Target, ribonuclease VapC from Actinomycetes: MQVVDASAVLDLLLRTPRGERVHALLDRDDVWAPQLVEVEVCSALARLERAGKVSPERLTRAYDSWRTFPYTAVSLSALRDRAWLLRDSVRVVDAFYVAAAVTLGAPLLTSDARLARSPVKGAAILLAQ

Starting binder, a 119-residue nanobody (VHH): EVQLQESGGGLVQAGGSLRLSCAASGRTSSLKIMGWFRQAPGKEREFVAEIGTGVGFTYYADSVKGRFTISRDNAKNTVYLQMNSLKPEDTAVYYCAASKTLNDDFKYWGQGTQVTVSS

Modelled complex:
């Protein structure tokens, strides 16, 4: 059982070098995320397109792979109180992913070194680098 | 070092269904993507579908989206291609393939299995 954030998902979908490390750290068929991940993945892909940082072919493959990405969603309302308590330790958006990891008793997998360095307690944070 | 063996090919009427299997053996822990390609008579080999070996994200050729489903058995190094609503133009030799990277560097190939769709 692992919680993933949008950075880890994006690296896997875009098949970056960090995506190779995300793949190595994931346990198949037991991936969880707050449903906020839907917004974050789509928003990031759209930003990369607007910035010209991804080819149309690579974008299409990433999005099509996202549509079939197997994960179990965690309700945002189930996480909001714990996420709110974390607001001084991490950005509120990141707090929902940390809250999911704490609530499930599972590690959080991220490609974001800033989040991995955060002074949070109650969950292990695994950095794919 | 990695060996791939397809099975499940055959003759089927248009509109019918068929399920292909691909068993991987050998040093399979290094594989990151498995997939299916096909080659019709007189045509170049074309991509059909792929699946990640860890997390099972998938990607399909436009020609098969909505009709074909690639899947993986969690307990086995086996990948399946469920082919529904088959058309005569799906007639081809279907090949299983595998890559050690996420960049579709397919170095490992099966021997192929014939699928024939009659009208």
């Amino acid at each position: 059982m692992q919680v993933v954030d949008a950075s880890a998902v994006l690296d896997l979908l875009l098949r970056t070098p960090r995506g190779e490390r995300v793949h190595a750290l994931l346990d198949r068929d037991d991936v969880w995320a707050p449903q906020l991940v839907e917004v974050e993945v789509c928003s990031a892909l759209a930003r990369l397109e607007r910035a010209g940082k991804v080819s149309p072919e690579r974008l299409t493959r990433a999005y099509d792979s996202w549509r079939t990405f197997p994960y179990t969603a965690v309700s945002l309302s189930a996480l909001r109180d714990r996420a709110w308590l974390l607001r001084d330790s991490v950005r509120v958006v990141d707090a929902f992913y940390v809250a999911a990891a704490v609530t499930l008793g599972a590690p959080l997998l991220t490609s974001d070194a800033r989040l991995a360095r955060s002074p949070v307690k109650g969950a292990a944070i695994l950095l794919a680098q | 070092e990695v060996q791939l063996q397809e099975s499940g090919g055959g003759l089927v009427q248009a509109g019918g269904s068929l399920r292909l299997s691909c068993a991987a053996s050998g040093r399979t822990s290094s594989l990151k993507i498995m997939g299916w390609f096909r080659q019709a008579p007189g045509k170049e080999r074309e991509f059909v579908a792929e699946i990640g070996t860890g997390v099972g994200f998938t990607y399909y050729a436009d020609s098969v989206k909505g009709r074909f489903t690639i899947s993986r058995d969690n307990a086995k190094n086996t990948v399946y291609l469920q082919m529904n609503s088959l058309k005569p133009e799906d007639t081809a030799v279907y090949y299983c393939a595998a890559s050690k990277t996420l960049n579709d560097d397919f170095k490992y190939w099966g021997q192929g299995t014939q699928v024939t769709v009659s009208s």

The site lay across helical segments of the target and their adjoining loops. It combined a largely hydrophobic patch (Leu12, Leu26, Phe69 and Pro70) with polar and charged residues, including Arg15, Glu20, His23, Arg61, Asp64, Ser65 and Thr68. The starting nanobody made most of its contacts through CDR2, with others from CDR1, CDR3 and the framework. Residues are numbered sequentially along each chain, without an antibody numbering scheme.

All structures and binding outcomes described here are computer predictions, not measurements. Each round tested a substitution in the nanobody against the template, meaning the best design up to that point.

## Round 1: F57I

The CDR2 substitution F57I sharply decreased predicted affinity. In the starting design, Phe57 packed against the target's Leu12 and Ser65, whereas the Ile57 variant could not be placed reliably on the target. Isoleucine is hydrophobic but smaller and branched near the backbone, so it probably could not replace the broad face of the ring. The starting design remained the template.

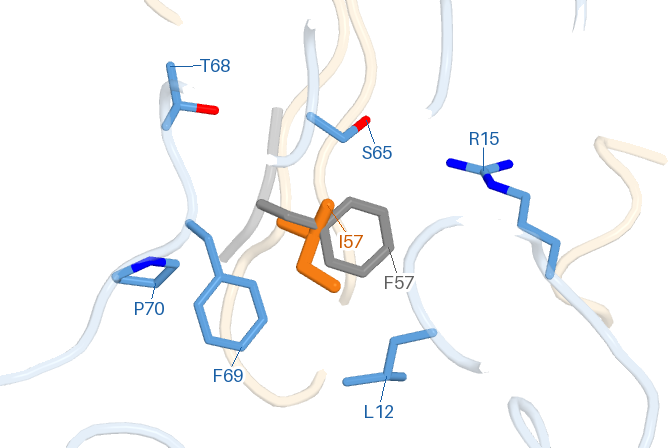
F57I near the target's Leu12, Ser65 and Phe69, with the old side chain in gray, the new one in orange and target residues in blue. Throughout, dashed lines are the polar contacts of just the one model drawn; some don't hold up in repeat predictions, and the text doesn't count them.

## Round 2: Y59K

With Y59K, also in CDR2, computed binding went down steeply. Tyr59 had lain against Arg61 and Asp64 on a target helix, and no dependable binding mode emerged with lysine. Although lysine could in principle pair with Asp64, it removed the aromatic surface and would bring a positive charge close to Arg61. Tyr59 was retained.

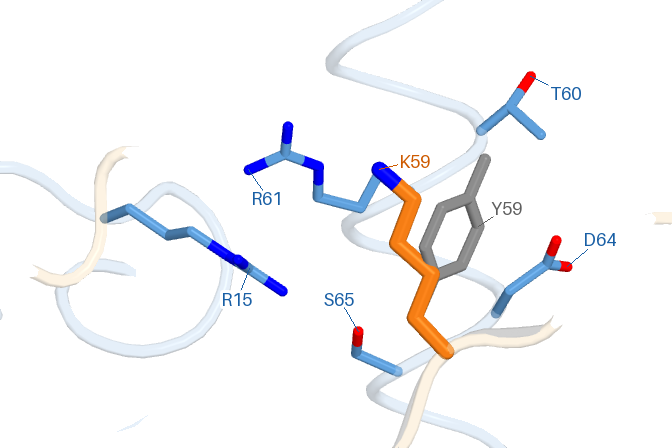
Y59K, laid onto the template's pose, beside the target's Arg61 and Asp64.

## Round 3: Y59R

The Y59R variant was predicted to bind far worse and was discarded. Tyrosine's packing on the target's Arg61 and Asp64 again gave way to an uncertain placement. Arginine has a flat end group that can stack, but its resemblance to the lysine result suggested that a flexible cation was a poor substitute for a neutral ring here.

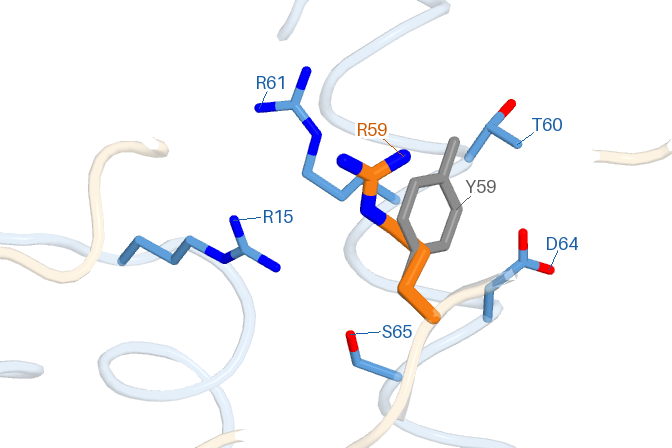
Y59R with the target's Arg15, Arg61 and Asp64.

## Round 4: G54S

Introducing G54S into CDR2 increased predicted affinity. Gly54 had offered only a backbone hydrogen bond to the target's His23. Ser54 kept that bond, added a side-chain hydrogen bond to the same histidine and packed against His23 and Leu26. A small hydroxyl-bearing side chain appeared to suit this boundary between polar and hydrophobic surface, and the variant became the template.

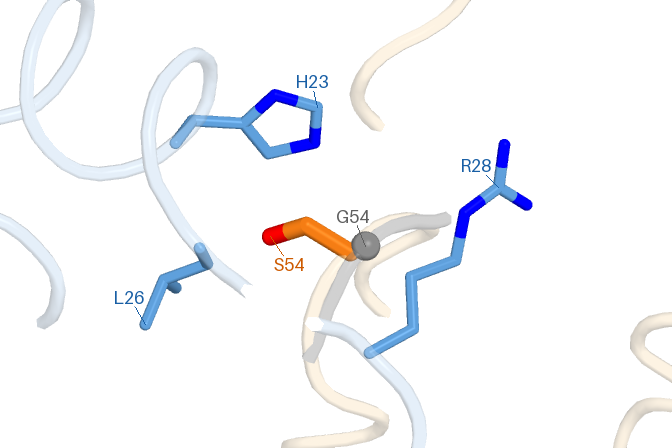
G54S beside the target's His23, Leu26 and Arg28.

## Round 5: K32R

K32R, in CDR1, left computed binding essentially unchanged. Like Lys32, Arg32 formed a salt bridge with the target's Glu20 and packed on His23, suggesting that either long cation could serve. Elsewhere, the binder's Phe57 and Leu102 lost contact with the target's Leu12, at no evident net cost. The template kept Lys32.

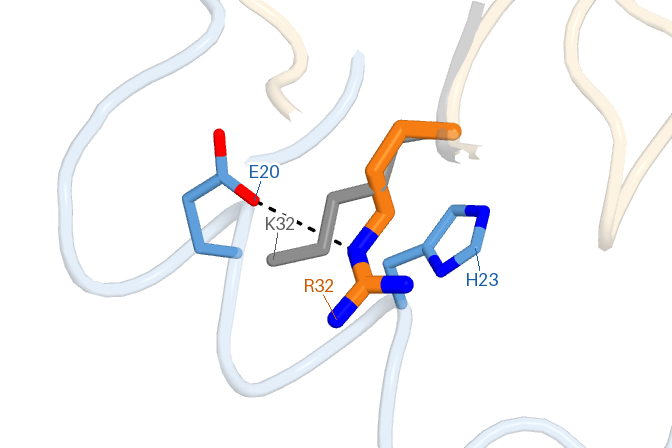
K32R with the target's Glu20 and His23.

## Round 6: F57L

Predicted affinity decreased markedly with F57L. In the current template, Phe57 rested on the target's Leu12, Ser65 and Phe69, but the leucine variant had no well-defined position on the target. Leucine lacks isoleucine's branch near the backbone, so the shared result pointed more to the missing ring than to branching. The substitution was dropped.

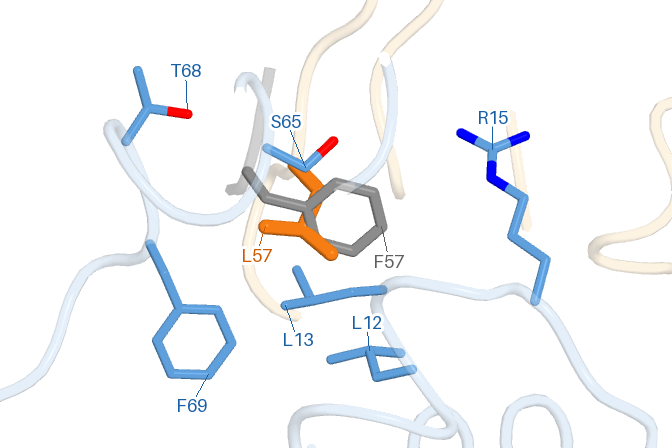
F57L among the target's Leu12, Ser65 and Phe69.

## Round 7: Y59R

Y59R was tested again, now with Ser54 present, and computed binding once more went down substantially. Tyr59 still packed on the target's Arg61 and Asp64 in the template, and the arginine variant again yielded no reliable complex. The added contacts at position 54 evidently did not compensate, and the template was unchanged.

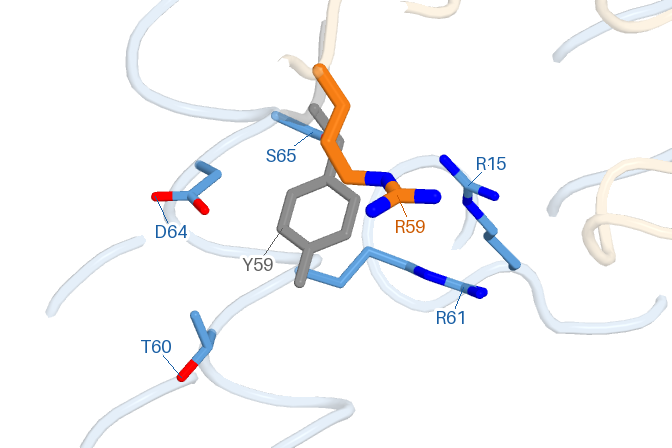
Y59R near the target's Arg61, Asp64 and Ser65.

## Round 8: T53D

The CDR2 variant T53D was predicted to bind much worse. Thr53 had formed a hydrogen bond with the target's His23, while the aspartate variant could not be positioned with confidence. Aspartate can accept a hydrogen bond from histidine, but it differs from threonine in shape and charge, and may have disturbed the local fit of the loop. Thr53 stayed.

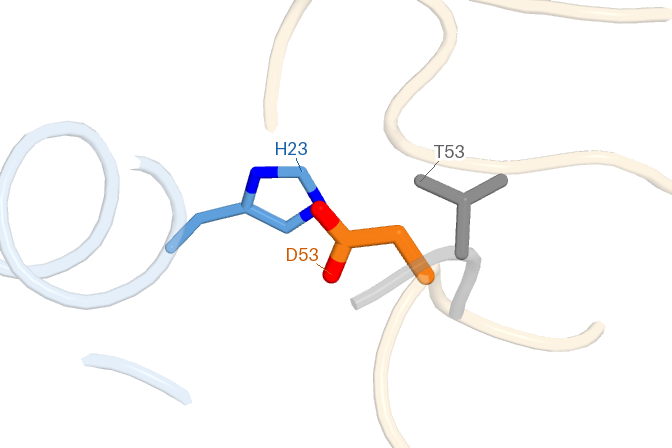
T53D, superimposed on the template's pose, next to the target's His23.

## Round 9: L102K

In CDR3, L102K caused a large decrease in predicted affinity. Leu102 had nestled among the target's Leu12, Arg15, Gly19 and Glu20, with backbone hydrogen bonds to Arg15 and Glu20. No credible arrangement was found with lysine. Despite the nearby glutamate, the position probably required compact hydrophobic packing, and a charge there could be costly to bury beside Arg15. Leu102 was kept.

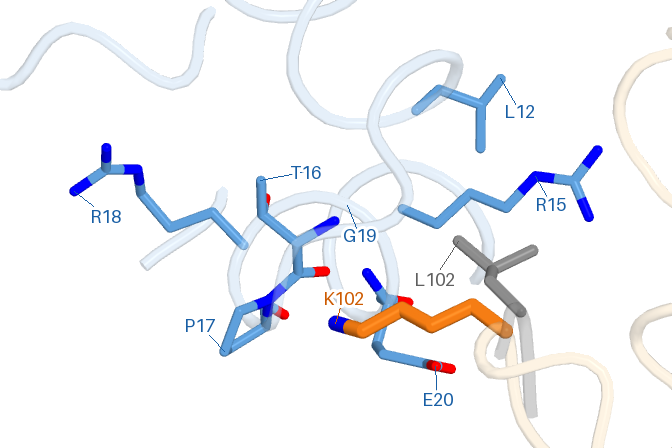
L102K, laid onto the template's pose, among the target's Leu12, Arg15, Gly19 and Glu20.

## Round 10: F57Y

Computed binding went up with F57Y. Tyr57 preserved phenylalanine's packing on the target's Leu12, Ser65 and Phe69 and also reached Leu13. Elsewhere, the binder's Lys32 gained packing against the target's Glu20, while Ser54 lost its backbone hydrogen bond to His23.

No hydrogen bond was seen for the new hydroxyl, so the benefit plausibly came from a slightly longer aromatic side chain covering more of the patch. This reading also fitted the earlier isoleucine and leucine results. The G54S/F57Y design became the template.

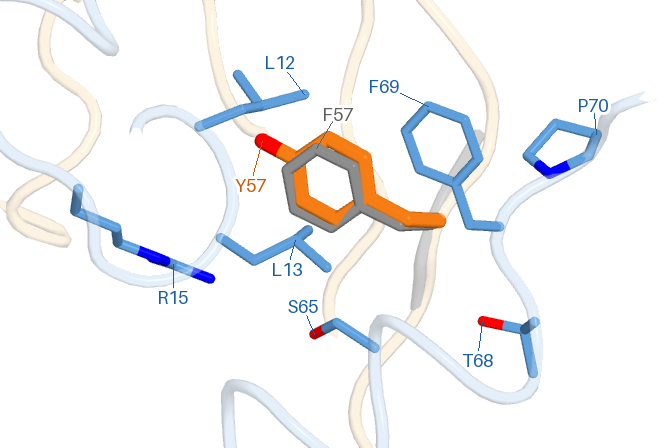
F57Y with the target's Leu12, Leu13, Ser65 and Phe69.

## Round 11: S54T

The S54T variant was predicted to bind about as well as the template. Thr54 retained the hydrogen bond to the target's His23 and the packing on Leu26. It exchanged packing on His23 for contact with Arg28 and added a backbone-to-backbone hydrogen bond with Asp29, which also formed a salt bridge with the binder's framework Arg72.

These new contacts brought no net advantage, suggesting that the important feature was the small hydroxyl-bearing side chain common to both residues. Ser54 was carried forward.

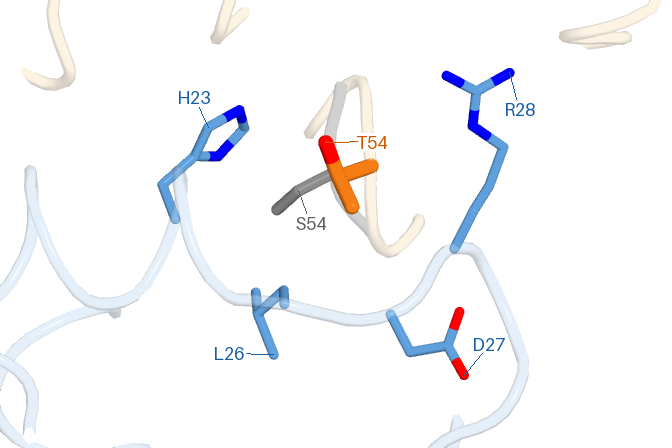
S54T near the target's His23, Leu26 and Arg28.

## Round 12: T53A

T53A decreased predicted affinity severely and was not adopted. By this stage Thr53 only grazed the target's His23, yet the alanine variant had no dependable binding mode. So slight a contact did not explain the loss. Together with T53D, the result suggested that threonine might help to shape CDR2 for its neighbours.

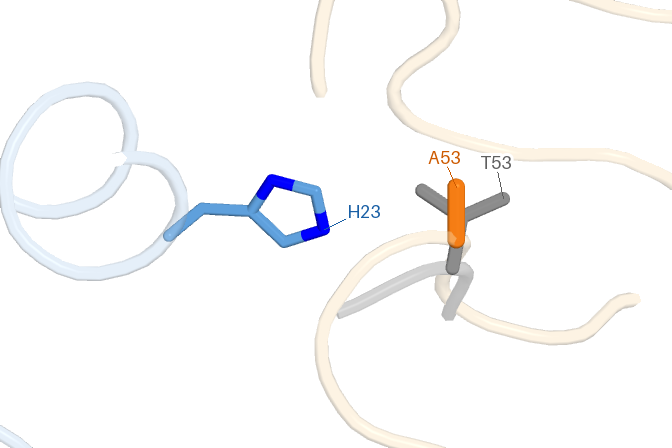
T53A beside the target's His23.

## Round 13: E50D

With E50D, in CDR2, computed binding went down sharply. Both Glu50 and Asp50 formed a salt bridge with the target's Arg15, so the contacts alone did not account for the difference. The shorter aspartate may have made that bridge only with less favorable geometry. The template retained glutamate.

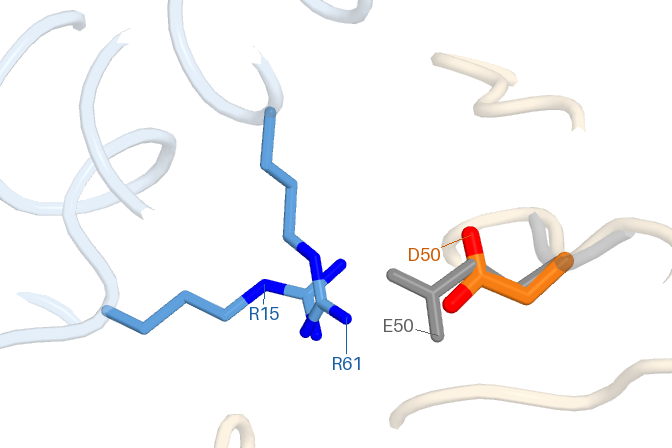
E50D with the target's Arg15 and Arg61.

## Round 14: E50W

The E50W variant was predicted to bind far worse and was set aside. Tryptophan removed the carboxylate that paired with the target's Arg15, and the placement of the nanobody became uncertain. An indole can stack against arginine, but the results at this position implied a need for both the charge and the dimensions of glutamate.

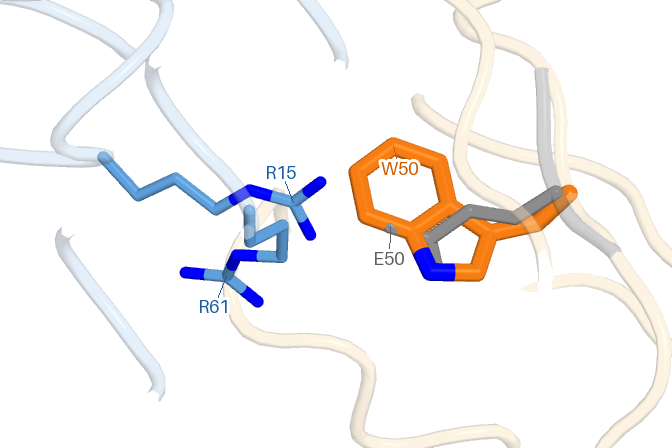
E50W, overlaid on the template's pose, near the target's Arg15 and Arg61.

## Round 15: T58G

Predicted affinity decreased steeply with T58G in CDR2. Thr58 had hydrogen-bonded to the target's Thr68 through both backbone and side chain, whereas the glycine variant produced no reliable complex. Glycine removed the hydroxyl, and its flexibility may also have loosened the backbone interaction. Thr58 was preserved.

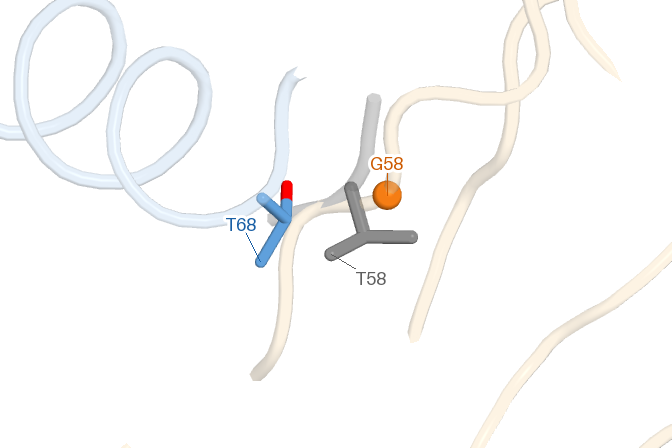
T58G next to the target's Thr68.

## Round 16: V55G

V55G, in CDR2, sent computed binding down by a wide margin. Val55 had packed against the target's Leu26, Phe69 and Pro70, and without its side chain no convincing binding mode was obtained. Glycine presumably left this hydrophobic surface uncovered and made the loop more mobile. The template kept Val55.

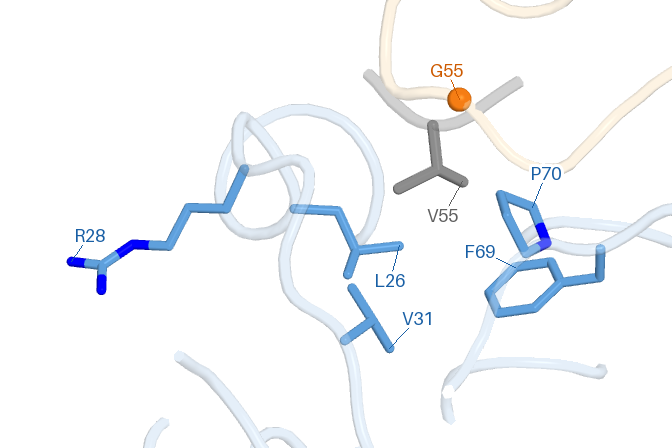
V55G, laid onto the template's pose, facing the target's Leu26, Phe69 and Pro70.

## Final design and requirements of the site

The best design was G54S/F57Y, from round 10. It was predicted to bind far better than the starting nanobody, and its interface was modelled with moderate confidence.

Final sequence: EVQLQESGGGLVQAGGSLRLSCAASGRTSSLKIMGWFRQAPGKEREFVAEIGTSVGYTYYADSVKGRFTISRDNAKNTVYLQMNSLKPEDTAVYYCAASKTLNDDFKYWGQGTQVTVSS

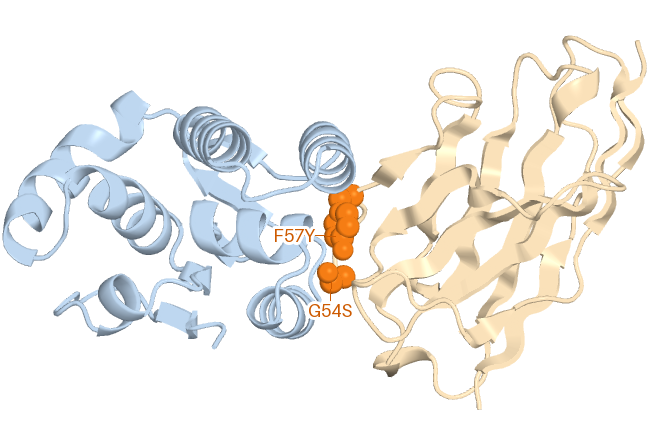
The whole final complex, with the target in pale blue, the nanobody in pale orange and the G54S/F57Y side chains as orange spheres.

The predictions favored a binder that covered the target's hydrophobic surface closely. This meant an aromatic residue at binder position 57, preferably tyrosine, against Leu12, Leu13, Ser65 and Phe69; valine at 55 against Leu26, Phe69 and Pro70; and leucine at 102 between Leu12, Arg15, Gly19 and Glu20. Tyrosine was also favored at 59, against Arg61 and Asp64.

Among the binder's polar positions, the predictions favored serine or threonine at 54 for the target's His23, threonine at 58 for Thr68, glutamate at 50 for Arg15, and lysine or arginine at 32 for Glu20. Thr53 was best retained despite its marginal contact. The binder's Asp104 paired with Arg15 and Arg61, Lys65 with Asp64, and Asn74 with Asp29, but these positions were not tested.

The predictions disfavored aliphatic replacements at 57, positive charges at 59 or 102, glycine at 55 or 58, aspartate or alanine at 53, and a shorter acid or bulky aromatic at 50. Overall, they favored keeping the existing side-chain shapes and extending them modestly where more target surface lay within reach.